The target is synaptopodin 2-like protein.

Target sequence: MGIGDYVCVTIGGGAPWGFRLQGGKEHKQPLQVTKVRKKSKACRAGLCEGDELISINSKPCSELTHSEAMQLIDGSSETLQILIKR

Starting nanobody, numbered sequentially along the chain: QVQLQESGGGLVQAGGSLRLSCAASGSISGDNFVGWYRQAPGKQRELVAVIIGELTVYADSVKGRFTISRDNAKNTVYLQMDSLRPEDTAVYYCNANVYDPPGKNYWGQGTQVTVSS

Computed backbone of the complex, before any changes:
């Protein structure tokens, strides 16, 4: 809420994380969370439907295609840290 | 374990500048999330600026006036505050969010910034 609605969401326990994305550079749309599975690691960490991804493990998302973003997410072994804009 | 210590706060007239420091002890890398937050009396704590890797992000209210930076050799994050306004008066807190344990937040004790008109 308020100015600077950026949130750091850190998910532990390894893939699967329990969320889906839409968008990416090739679609000319921001990467956004479309679904967070109930009782998933992502859900417990506080990720919410509609969150826009700003970075994945310290790497900016603005120039990533959908598949590149998924590769970074799926390549995270034990911990996924994402900066989101809510 | 990580310990954070803020410094550099004080009393300054409107239009002035201050530089806050957040010195970290313990295992923090340049890839960890570090944020500056502030809380004025009676208000909710609000995010001011974030640095994560080389990415920096600012609250709209401070864009163009505040600059966050990191010196990895000193394990220290800075907040340069220029063109200060009375509404910037608050306690400023440094926060780190770490990978292990996942999502653990470490907070400093805060440093007071008071901007007089």

All structures and outcomes here are computed predictions, and none has been checked by experiment.

## Pro102 to Phe

Per the model, Pro102 to Phe in the nanobody's CDR3 probably lowers affinity sharply. The proline rests against target Gly12, whereas the variant cannot be placed reliably on the target. Glycine lets a partner come close to the backbone, which may suit a compact ring better than a projecting phenyl group. The starting design remains the baseline.

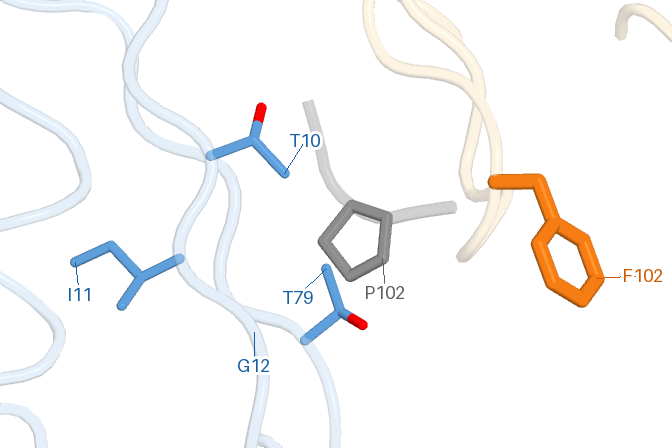
Pro102 to Phe is laid onto the baseline pose, with the old side chain gray, the new one orange, and target Thr10, Ile11, Gly12 and Thr79 blue. Only one of the repeated predictions is pictured each time, with dashes for its possible hydrogen bonds; a bond that most other predictions lack is treated as absent in the text.

## Gly103 to His

As long as Gly103 to His is included, the binder is expected to fall far short of the baseline. This CDR3 glycine only grazes target Thr10, and with histidine no convincing pose emerges. The loop may need glycine's flexibility or small size.

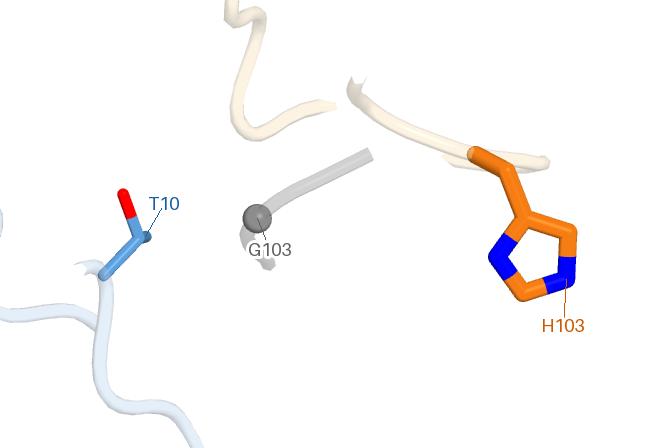
Gly103 to His is overlaid on the baseline pose beside target Thr10.

## Phe33 to Val and Pro102 to His

For Phe33 to Val with Pro102 to His, the predicted effect on binding is strongly unfavorable. In the baseline, CDR1's Phe33 covers the hydrophobic target residues Cys8 and Leu83, while Pro102 meets target Gly12. The variant has no dependable pose. Valine may be too short and histidine too bulky, but their effects cannot be separated.

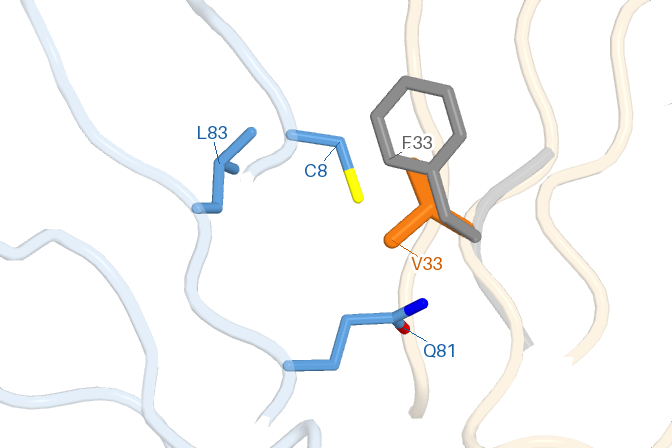
Phe33 to Val is laid onto the baseline pose near target Cys8, Gln81 and Leu83.

## Asp31 to Tyr

My guess from the prediction is that Asp31 to Tyr greatly weakens binding. This CDR1 aspartate sits against Ser58, in a target loop, and hydrogen bonds to it. With tyrosine the binder's placement becomes uncertain, perhaps because a large ring cannot reproduce that short polar contact.

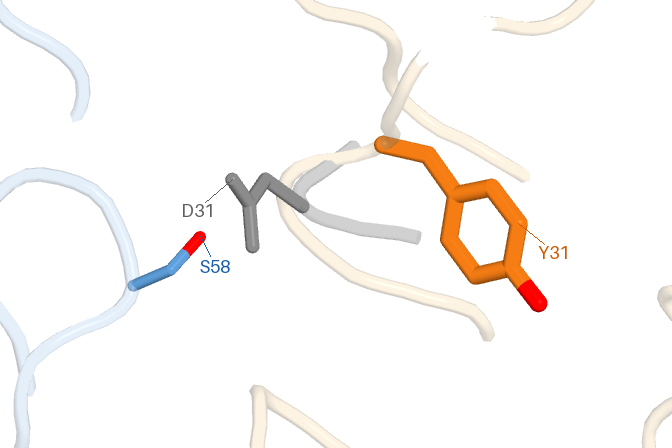
Asp31 to Tyr is shown with target Ser58.

## Asp31 to Asn and Ala59 to Phe

According to the model, Asp31 to Asn with Ala59 to Phe probably costs a great deal of affinity. Asp31 bonds to target Ser58 in the baseline, and Ala59 in CDR2 has no steady partner. The variant does not dock convincingly. Asparagine can still hydrogen bond, so the lost charge or the added bulk at 59 could be responsible.

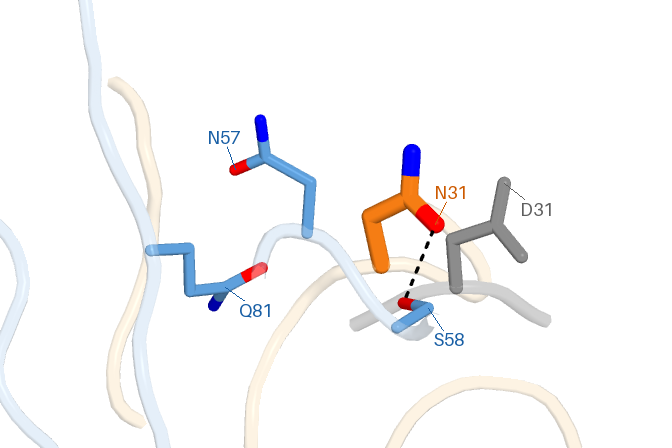
Asp31 to Asn is shown near target Asn57, Ser58 and Gln81.

## Tyr99 to Lys

With Tyr99 to Lys included, the binder is predicted to outbind the baseline. Lysine lies against target Thr79 and Gln81, as the CDR3 tyrosine does, but the pose shifts. Binder Phe33 now also reaches target Gln81 and Ile82, and Asp31 trades its packing against target Ser58 for a backbone hydrogen bond to Gln81. Binder Asn97 loses its hydrogen bonds to that glutamine.

A slimmer, flexible side chain may let CDR1 settle more fully onto this target strand. The variant becomes the baseline, and Lys99 is carried forward.

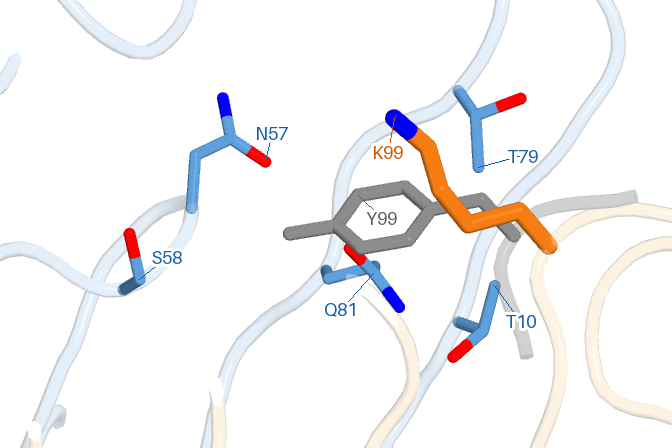
Tyr99 to Lys is shown with target Thr10, Ser58, Thr79 and Gln81.

## Asn97 to Leu

The computed effect of Asn97 to Leu is very unfavorable for binding. This CDR3 asparagine hydrogen bonds to target Thr10, and the leucine variant finds no reliable pose. Leucine is similar in size but has no polar group, so the missing amide is the likely cause.

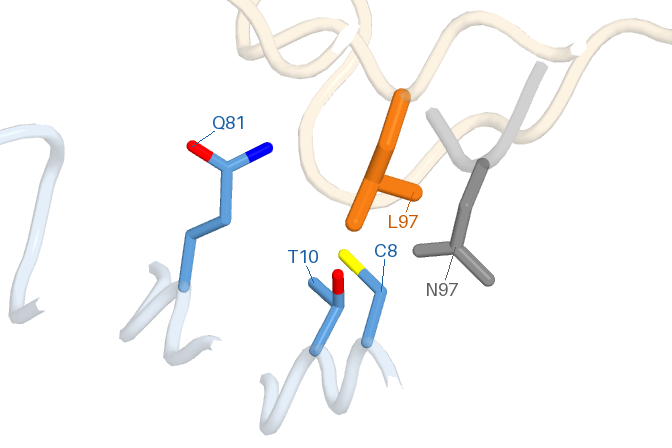
Asn97 to Leu is shown beside target Cys8, Thr10 and Gln81.

## Asn97 to Gln

I expect from the model that Asn97 to Gln weakens binding considerably. Glutamine keeps the hydrogen bond to target Thr10, and also touches target Cys8 and bonds to its backbone. Elsewhere, however, Asp31 loses its backbone bond to target Gln81, and Phe33 leaves target Gln81 and Ile82. In this setting the longer side chain may gain local contacts at CDR1's expense. The baseline is unchanged.

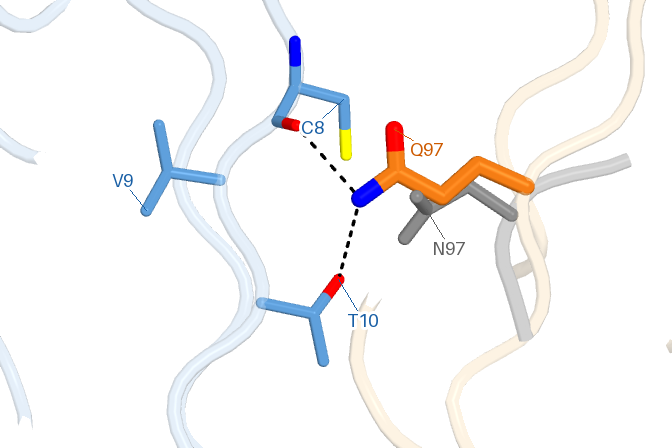
Asn97 to Gln is shown along target Cys8, Val9 and Thr10.

## Asp31 to Leu and Phe33 to Gly

Per the model, Asp31 to Leu with Phe33 to Gly probably lowers affinity severely. The baseline's Phe33 spans target Cys8, Gln81, Ile82 and Leu83, and Asp31 makes a backbone bond to Gln81. The variant has no trustworthy placement. Removing the ring plausibly empties the middle of the interface, though leucine may contribute too.

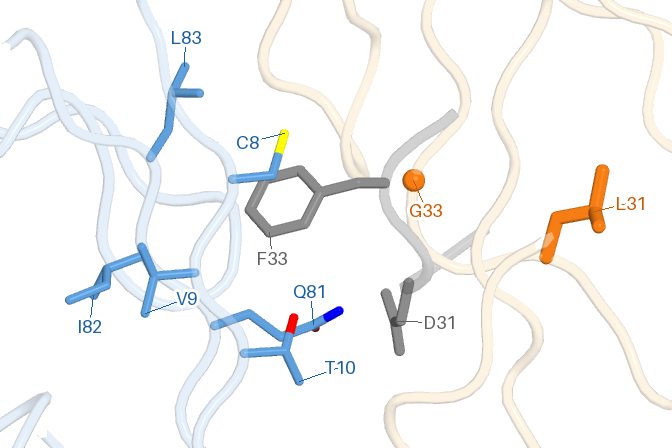
Phe33 to Gly and Asp31 to Leu are overlaid on the baseline pose near target Cys8, Gln81, Ile82 and Leu83.

## Asp31 to Pro and Pro102 to Tyr

As long as it carries Asp31 to Pro and Pro102 to Tyr, the binder is predicted to trail the baseline badly. The original residues contact target Gln81 and Gly12, respectively, and the new pair yields no clear pose. Proline could distort the CDR1 backbone, tyrosine could crowd target Gly12, or both.

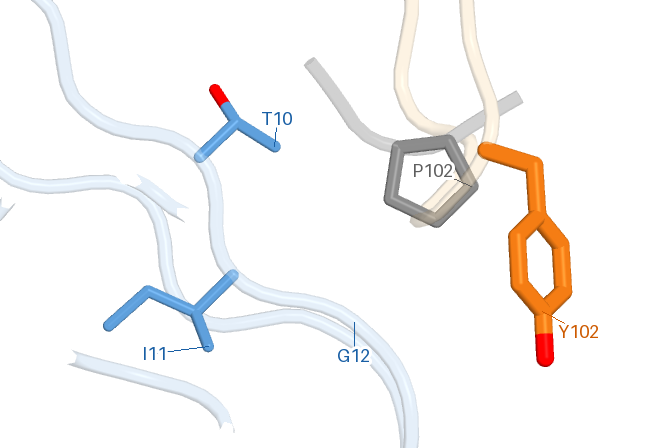
Pro102 to Tyr is laid onto the baseline pose beside target Thr10, Ile11 and Gly12.

## Leu55 to Asn

For Leu55 to Asn, the modelled effect on binding is strongly unfavorable. This CDR2 leucine leans on Ser58 and Pro60 in a target loop, while asparagine retains only Pro60. The visible change is small for so large a drop, but a polar amide is probably a poorer partner for the nonpolar proline ring.

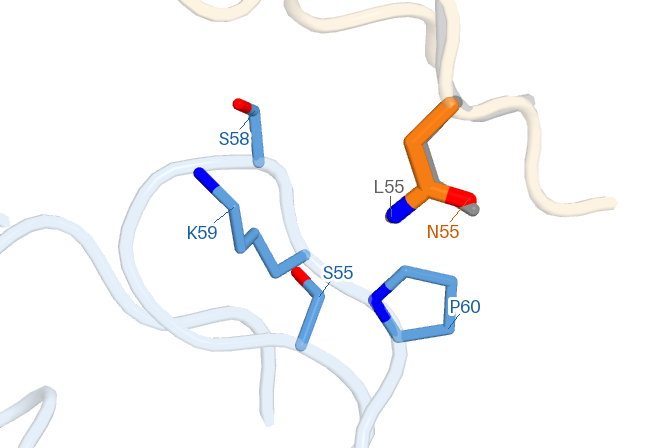
Leu55 to Asn is shown with target Ser55, Ser58, Lys59 and Pro60.

## Ala59 to Gly

My reading of the prediction is that Ala59 to Gly leaves binding about the same. Both residues merely brush target Tyr6, so the methyl group seems to contribute little. The baseline keeps alanine.

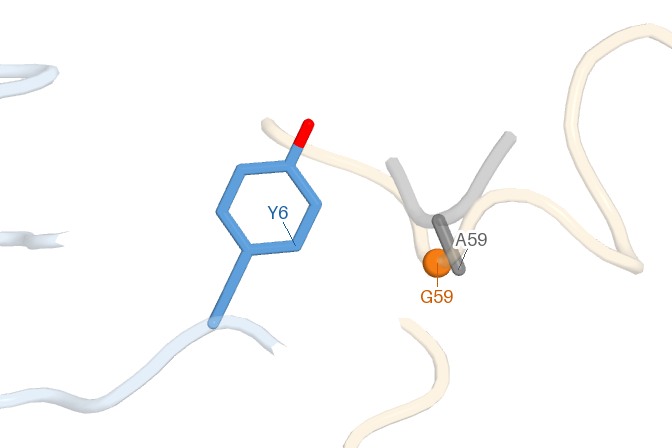
Ala59 to Gly is shown near target Tyr6.

## Lys99 to Tyr and Pro102 to Ala

The model suggests that Lys99 to Tyr with Pro102 to Ala lowers affinity steeply. In the baseline, Lys99 meets target Thr79 and Gln81, and Pro102 meets target Gly12. The variant cannot be positioned with confidence. Restoring tyrosine undoes an earlier gain, and alanine may also loosen CDR3, although its share is not isolated.

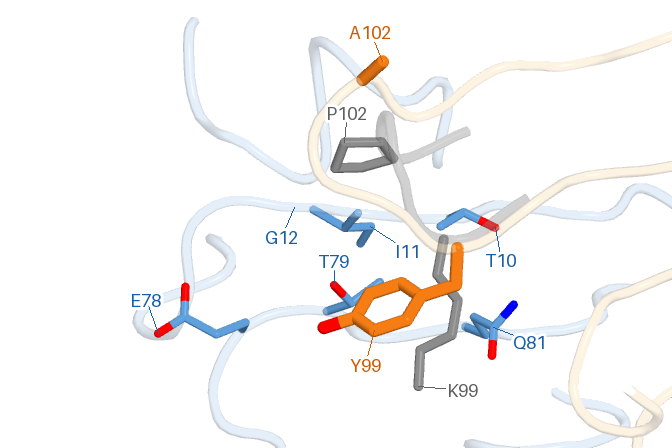
Lys99 to Tyr and Pro102 to Ala are overlaid on the baseline pose near target Gly12, Thr79 and Gln81.

## Phe33 to Tyr and Val57 to Ile

With Phe33 to Tyr and Val57 to Ile in place, the binder is expected to underperform the baseline by a wide margin. Tyr33 keeps target Cys8 and Leu83 but loses Gln81 and Ile82. In CDR2, Ile57 keeps target Tyr6 but loses Leu83, which also parts from binder Val50.

Target Gln81 loses its contact with binder Ile52, and its backbone hydrogen bond partner switches from Asp31 to Asn97. Both mutations add bulk, so I suspect this patch has little room to spare.

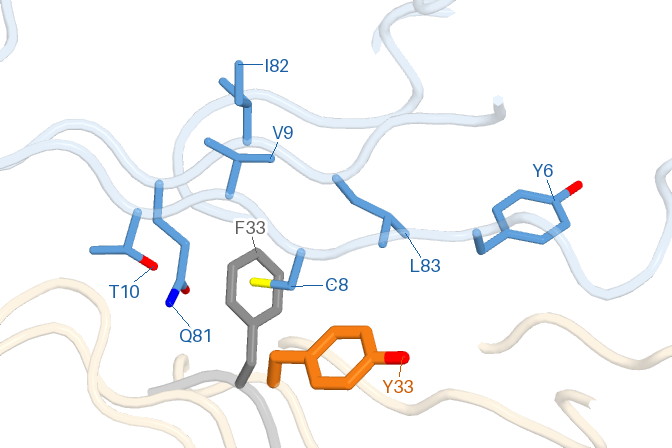
Phe33 to Tyr is shown with target Tyr6, Cys8, Gln81, Ile82 and Leu83.

## Pro102 to Tyr

The predicted effect of Pro102 to Tyr alone is highly unfavorable for binding. The proline's contact with target Gly12 gives way to an unresolved pose, so tyrosine is damaging even without a mutation at 31. As with phenylalanine, excess bulk or lost loop rigidity could explain it.

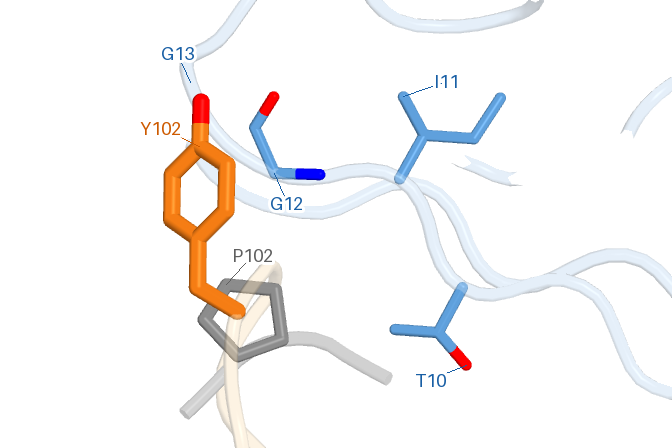
Pro102 to Tyr is laid onto the baseline pose along target Thr10, Ile11, Gly12 and Gly13.

## Ala59 to Leu and Asn97 to Leu

Going by the model, my guess is that Ala59 to Leu with Asn97 to Leu greatly weakens binding. The baseline's Ala59 skims target Tyr6 and Asn97 bonds to target Thr10, while the variant has no credible pose. Leu97 already does comparable harm alone, so this says little about Leu59.

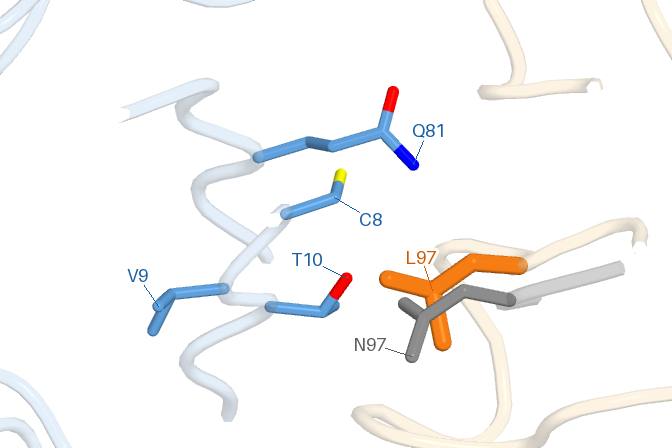
Asn97 to Leu is shown with target Cys8, Val9, Thr10 and Gln81.

## Ile52 to Thr and Asn97 to Gln

Per the model, Ile52 to Thr with Asn97 to Gln probably boosts affinity. In CDR2, Thr52 keeps isoleucine's contact with target Ser58 but releases Gln81. Gln97 retains the hydrogen bond to target Thr10, lies against Cys8, bonds to the backbone of both, and makes a backbone bond to target Gln81. Binder Asp31 switches its hydrogen bonding from target Gln81 to Ser58, and Val50 moves from target Leu83 to Cys8.

Gln97 alone is strongly unfavorable on the same baseline, so Thr52 makes the difference in this pairing, though it is untested by itself. The smaller residue may let glutamine engage the strand while Phe33 stays on target Gln81 and Ile82. Both mutations are carried forward.

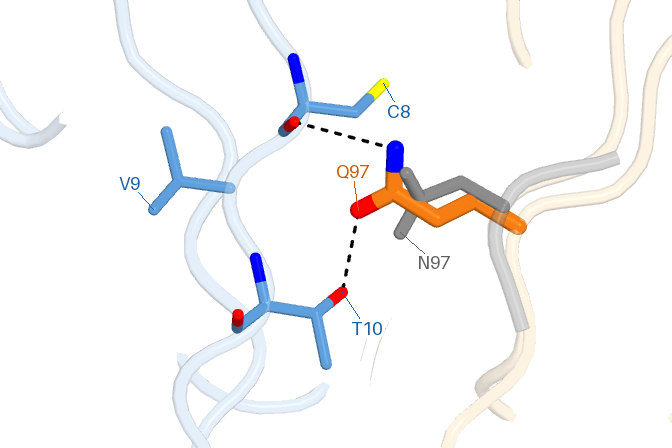
Asn97 to Gln is shown beside target Cys8, Val9 and Thr10.

## What the target asks of a binder

The best design combines Ile52 to Thr, Asn97 to Gln and Tyr99 to Lys, and is predicted to bind far better than the starting nanobody, with a confidently modelled interface.

Final sequence: QVQLQESGGGLVQAGGSLRLSCAASGSISGDNFVGWYRQAPGKQRELVAVITGELTVYADSVKGRFTISRDNAKNTVYLQMDSLRPEDTAVYYCNAQVKDPPGKNYWGQGTQVTVSS

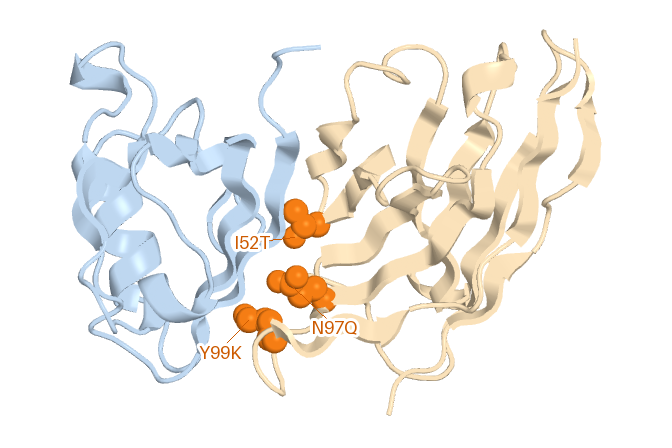
The final complex is shown with the target pale blue, the binder pale orange, and the side chains that differ from the start as orange spheres.

The predictions favor a binder that lies across the target strands bearing Cys8 and Gln81. At the center, they prefer phenylalanine at 33 against target Cys8, Gln81, Ile82 and Leu83. Nonpolar binder residues surround it, with framework Leu47 on target Tyr6, Val50 on Cys8, and Val57 on Tyr6 and Leu83. Toward the target loop containing Ser58 and Pro60, they favor aspartate at 31 and leucine over asparagine at 55.

In CDR3, the model favors a hydrogen bonding amide at 97 facing target Thr10, with glutamine preferred only when paired with threonine at 52. It also favors lysine over tyrosine at 99, a compact proline at 102 against target Gly12, and glycine at 103. Position 59 accepts either alanine or glycine.

The predictions argue against aromatic residues at 31, 102 and 103, and against leucine at 97. Replacing Phe33 also looks risky, though every such variant carries a second mutation. Finally, extra contacts at one residue are not enough: both predicted gains come with Phe33 resting on target Gln81 and Ile82.